Q: The target is a thioredoxin-like fold domain-containing protein from Flexistipes: MIKLELFYNSDVDNETENLAQKLKEKFADKVDIFLRDTTKDQIPESYGIINPPVAVLDGRQKIKIEGHEEFEKLIMKAIF

The starting minibinder has 65 residues: SERARINAEIADLARRMTRVMAGRGRQQDLFNRLGSQEVAAIIAAYDRQFDPFADRYRELMRRLQ

Here is the predicted structure of the unmutated complex.
Amino acid sequence: MIKLELFYNSDVDNETENLAQKLKEKFADKVDIFLRDTTKDQIPESYGIINPPVAVLDGRQKIKIEGHEEFEKLIMKAIF
Amino acid sequence: SERARINAEIADLARRMTRVMAGRGRQQDLFNRLGSQEVAAIIAAYDRQFDPFADRYRELMRRLQ
């Protein structure tokens, strides 16, 4: 199952949590979704610089989250 | 039932999207080796085929909420 980590800054971002909820409702059986708050969580050194909001797919591929619809379609291409 | 019809269409869309991405994957492998503009155009055609299926899939998933 694909691992998707959504990194967000909880001090200024209240939309990435909603995106995570939508993705869980639609794709819970195809992707494991994790929210990571950059103000609280440690970021693995191997991920390099994280400028939230950003997704990390399978611990390797960074994907800038610029629009929720476009991001959702990108994730669908990863799961199909 | 309405719900059963929606689930059947979702399953069909998932199968179609999986087939599209399998074909696209072969072209991506070829592009990675050759960088051909013709192969890039074929990949773009697969994306155009995938997008309407994905849009419909997302809409039907919303209806099951």

How does it sit?

A: Every structure and outcome here is computed, not measured. The binder's first helix lays A14, M17 and M21 against target F80. Its second sets F50, A54 and Y57 around target M76, while D47, D51, D55 and R58 form salt bridges with target K73, K77, E69 and E72.

Q: The first variant swaps F to I at position 50, A to V at 54 and Q to Y at 65. F50 packs against target M76, K77 and F80, A54 meets M76, and Q65 grazes E25. What happens?

A: It is predicted to bind much more weakly, with no reliable pose. Branched side chains may fit this patch poorly, but the swaps cannot be separated. The start remains the running best.

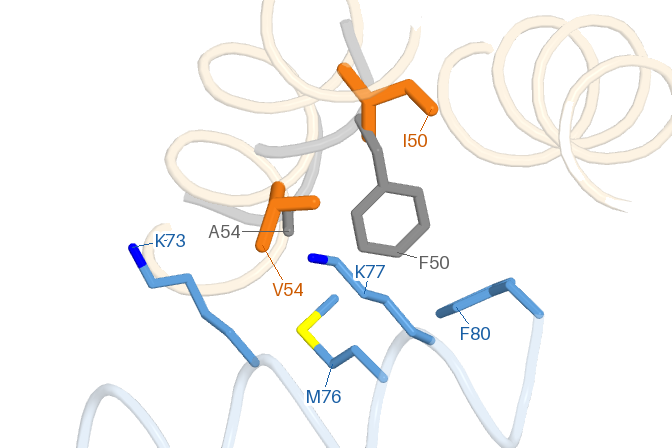
F to I at 50 and A to V at 54, overlaid on the earlier pose by target K73, M76, K77 and F80, with old side chains gray, new ones orange and target residues blue. Each close-up shows one of several predicted models, with close polar atoms joined by dashes; the description keeps to bonds found in a majority of the models.

Q: What about A to D at 14 and R to Q at 58? A14 touches target F80; R58 pairs with target E69 and E72 and contacts M76, but lies near positive K26.

A: The modelled interaction gets stronger, making this the running best. D14 keeps F80 and adds a salt bridge to target K30. Q58 hydrogen-bonds to the backbone of target E69, which now pairs with binder R62. Either the added attraction or the relieved repulsion could be responsible.

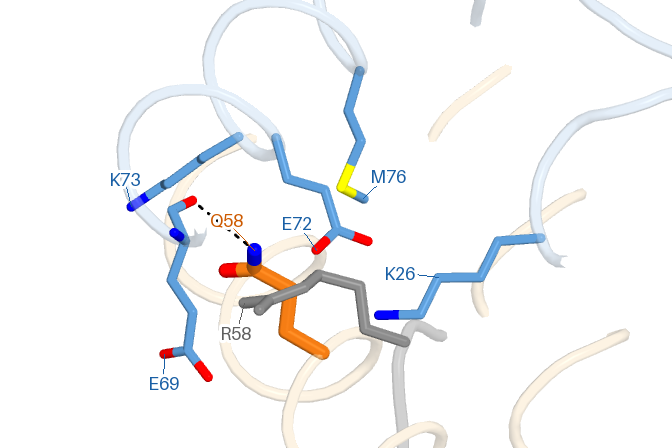
R to Q at 58, with target K26, E69, E72, K73 and M76.

Q: Next come N to K at 7, M to Q at 21 and Q to R at 58. N7 has no steady contact, M21 rests on target K77 and F80, and Q58 touches E69, E72 and M76.

A: Predicted binding is about the same, so none is kept. K7 stays free, and Q21 hydrogen-bonds to target K77's backbone. R58 regains its salt bridges but sits near target K26 and K73, and binder D55 loses K73. Gains and losses may cancel.

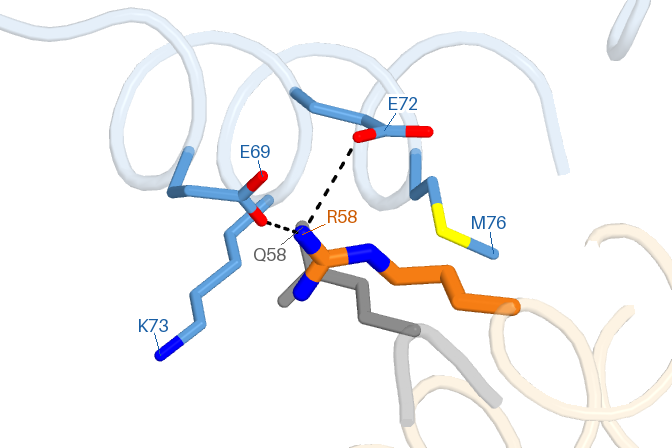
Q to R at 58, with target E69, E72, K73 and M76.

Q: And T to N at 18 with A to Y at 54? T18 brushes target F80, and A54 lies against target K73 and M76.

A: The pair is predicted to impair binding severely and is dropped. No dependable pose emerges. Tyrosine may be too large for the alanine's space, though N18 could contribute.

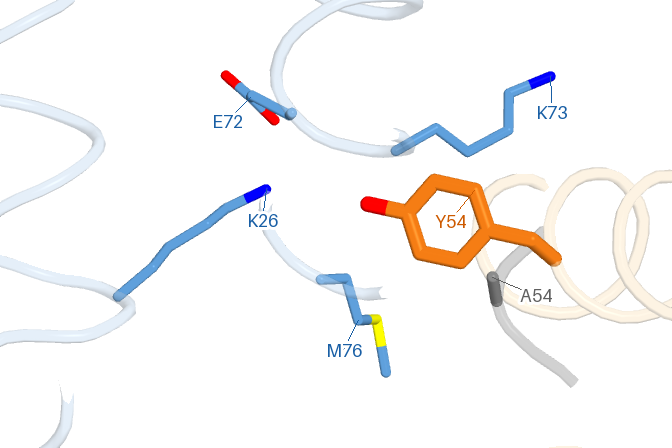
A to Y at 54, with target K26, E72, K73 and M76.

Q: Take D to Y at 14, M to L at 21 and Q to P at 58. D14 pairs with target K30, M21 meets K77 and F80, and Q58 bonds to E69's backbone.

A: This variant is predicted to bind far more weakly, without a trustworthy pose, and is set aside. Proline tends to disrupt helices, making it one suspect of the three.

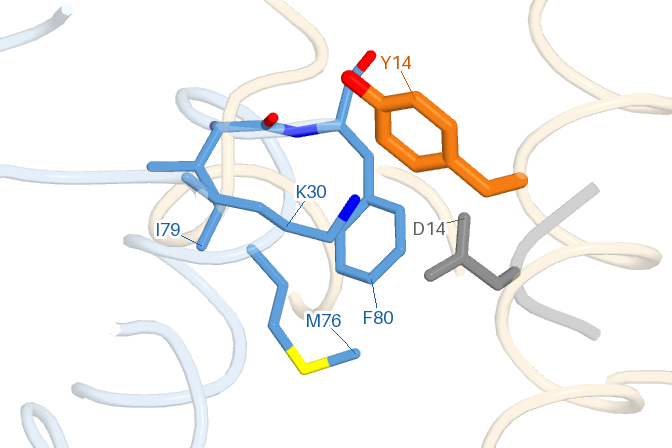
D to Y at 14, overlaid on the earlier pose by target K30, M76, I79 and F80.

Q: What does M to F at 61 do? M61 leans on target K26.

A: It is predicted to improve binding and joins the running best. F61 still touches K26, while binder Q58 leaves target M76. The stiffer ring may cover the lysine's hydrocarbon stem better.

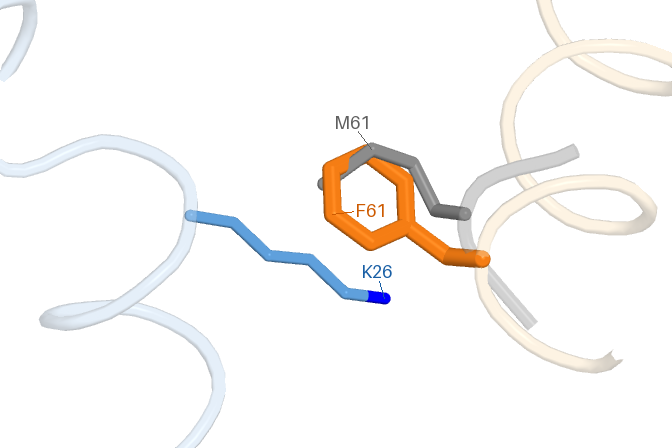
M to F at 61, with target K26.

Q: And D to Y at 14 alone? D14 pairs with target K30 and touches F80.

A: The modelled interaction gets weaker, so D14 stays. Y14 hydrogen-bonds to target D29 and lies against K30 and F80, but the salt bridge goes, and binder Y57 loses F80. The charge pair seems worth more than added bulk.

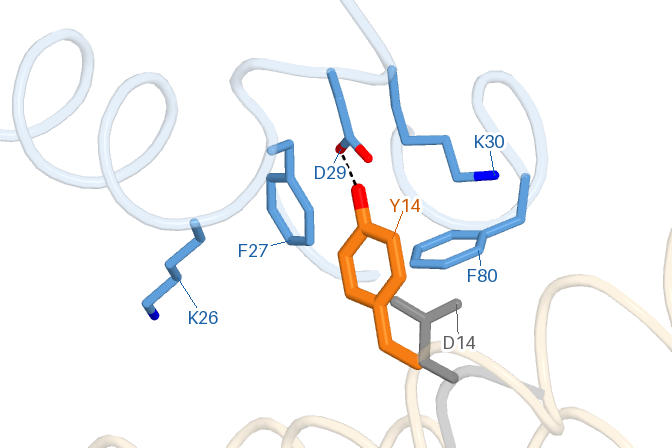
D to Y at 14, with target K26, F27, D29, K30 and F80.

Q: How about F to Y at 31, which has no steady target contact?

A: Predicted binding is essentially unchanged, and F31 stays. The tyrosine finds no partner either, which probably explains it.

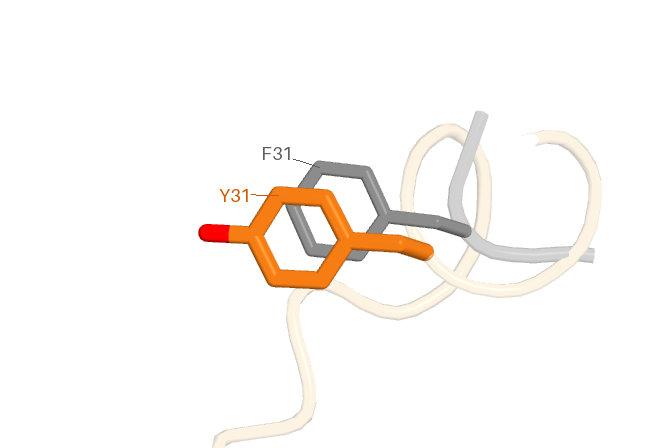
F to Y at 31, with no target residue near enough to draw.

Q: Now M to Q at 21, V to I at 39 and Y to F at 57. M21 touches target K77 and F80, V39 nothing steadily, and Y57 target F27, M76 and F80.

A: This variant is predicted to bind more tightly and becomes the running best. Q21 keeps F80 and hydrogen-bonds to K77's backbone, I39 stays free, and F57 keeps the tyrosine's partners. The new bond, or shedding a hydroxyl among nonpolar neighbours, may help; no swap is isolated.

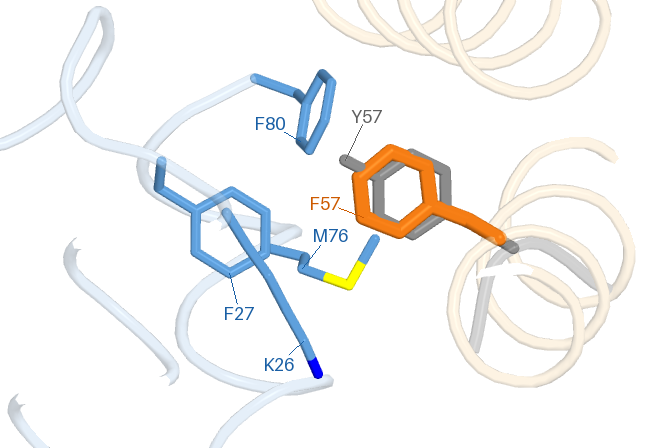
Y to F at 57, with target K26, F27, M76 and F80.

Q: What of Q to R at 58 by itself? Q58 bonds to target E69's backbone and touches E72.

A: The modelled interaction gets much weaker, with no settled pose, so Q58 stays. Nearby target lysines may repel arginine, but it was tolerated in earlier company, and the contacts do not explain so large a drop.

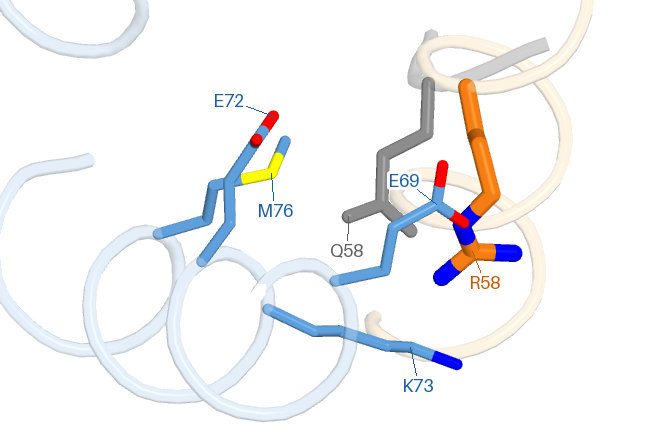
Q to R at 58, overlaid on the earlier pose by target E69, E72, K73 and M76.

Q: Consider N to D at 32, I to V at 42 and A to S at 45, none steadily touching the target.

A: The modelled interaction holds level, presumably because the replacements also miss the target. None is carried forward.

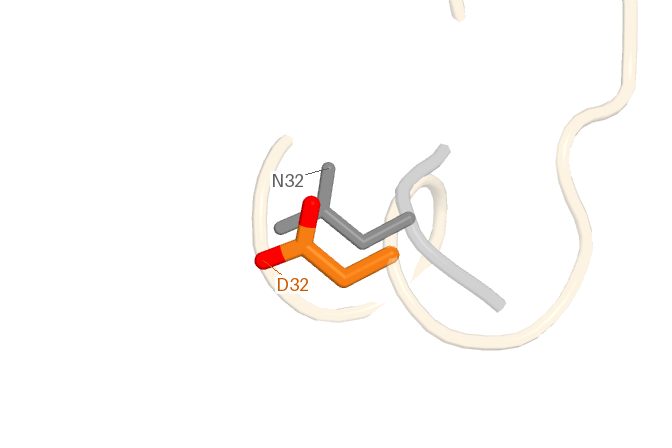
N to D at 32, with no target residue near enough to draw.

Q: And A to I at 54, where alanine meets target K73 and M76?

A: This swap alone is predicted to impair binding sharply, leaving no credible pose. The helix probably sits too close to the target here for a larger side chain. A54 stays.

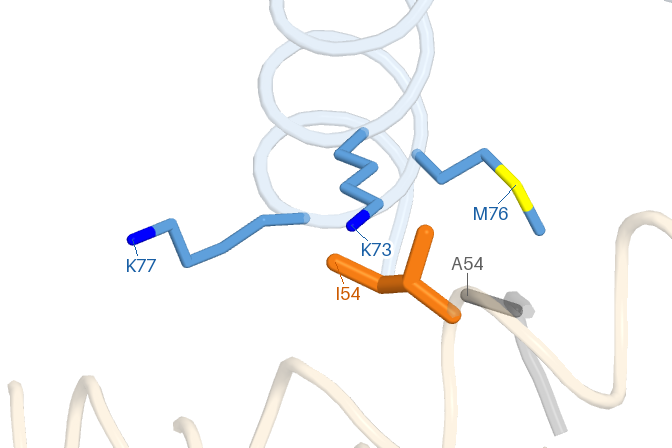
A to I at 54, with target K73, M76 and K77.

Q: What about F to L at 50? The ring spans target M76, K77 and F80.

A: The variant is predicted to bind much more weakly, so F50 stays. L50 retains only K77, and binder Q21 moves its backbone bond to target A78. Leucine apparently cannot cover the nonpolar patch as the ring does.

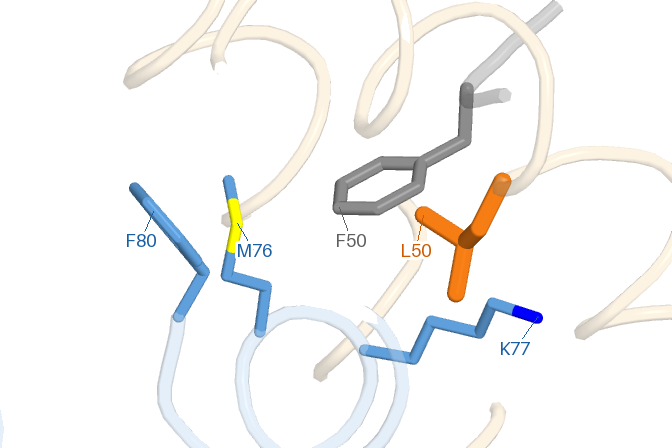
F to L at 50, with target M76, K77 and F80.

Q: Then F to Y at 50, on that same patch, with R to S at 62, where arginine pairs with target E69?

A: The modelled interaction becomes far weaker, and neither is kept. Y50 touches only K77, S62 has no partner, and binder D51 and D55 lose their salt bridges. The hydroxyl may displace the ring, though losing arginine could matter too.

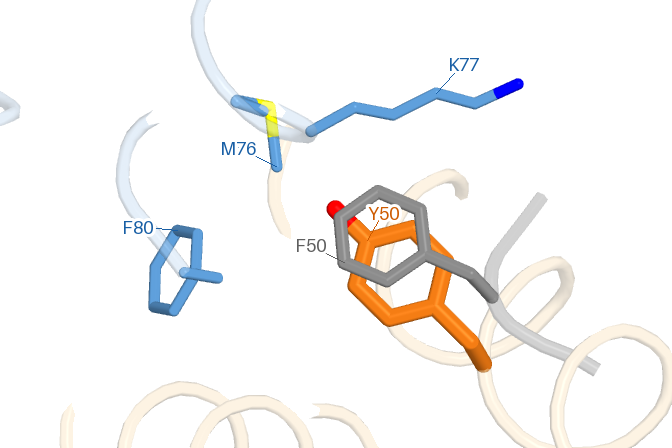
F to Y at 50, with target M76, K77 and F80.

Q: How do A to L at 54 and D to A at 55 fare? A54 touches target K73 and M76, and D55 pairs with K73.

A: Together they are predicted to impair binding greatly and are discarded. L54 also reaches target K77, but binder M17 and F50 lose M76, and A55 has no partner. Leucine may prop the surfaces apart, and the missing salt bridge may add to the cost.

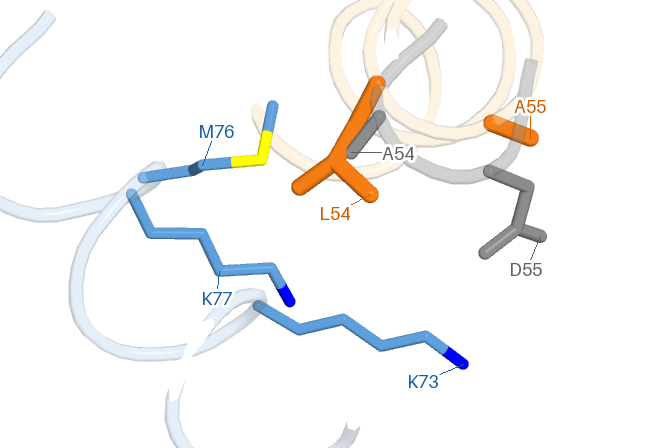
A to L at 54 and D to A at 55, with target K73, M76 and K77.

Q: And Q to E at 49 with D to E at 55? Q49 has no steady contact, while D55 pairs with target K73.

A: This variant is predicted to bind far more weakly and is dropped. The pose shifts, neither glutamate finds a partner, and binder Q58 and R62 lose their bonds to target E69. Side-chain length may matter at 55, though E49 cannot be excluded.

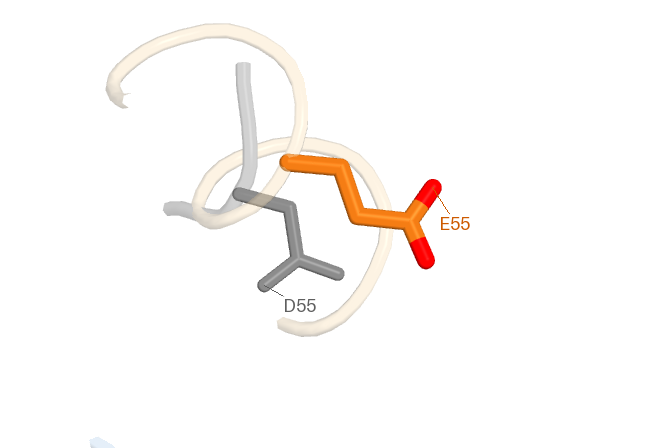
D to E at 55, with the old binder overlaid on the new pose and no target residue near enough to draw.

Q: Which design is best overall?

A: The one carrying D14, Q21, I39, F57, Q58 and F61, predicted to bind much more tightly than the start, with a confidently modelled interface: SERARINAEIADLDRRMTRVQAGRGRQQDLFNRLGSQEIAAIIAAYDRQFDPFADRFQELFRRLQ

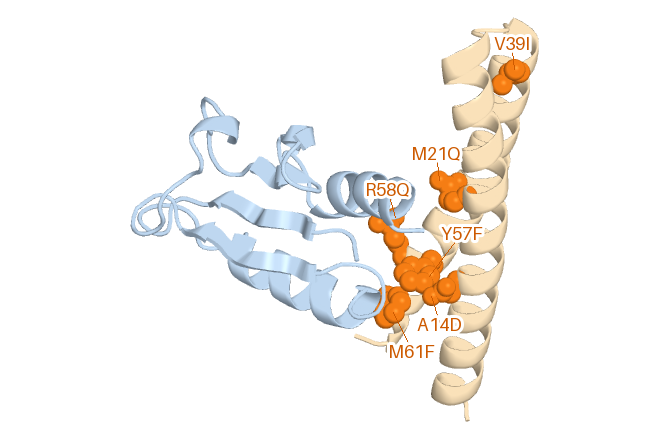
The final complex, with the target pale blue, the binder pale orange and side chains that differ from the start as orange spheres.

Q: What does this target want from a binder?

A: The predictions favor nonpolar cover for target M76 and F80 from binder M17, F50 and F57, a small alanine at 54, and phenylalanine at 61 against target K26. Around these, they favor aspartates at 14, 51 and 55 facing target K30, K77 and K73, arginine at 62 facing E69, and glutamines at 21 and 58 bonding to the target's backbone, though several of these were never varied alone. They argue against enlarging 54, replacing F50, trading D14 for tyrosine, or putting arginine at 58 in the final design.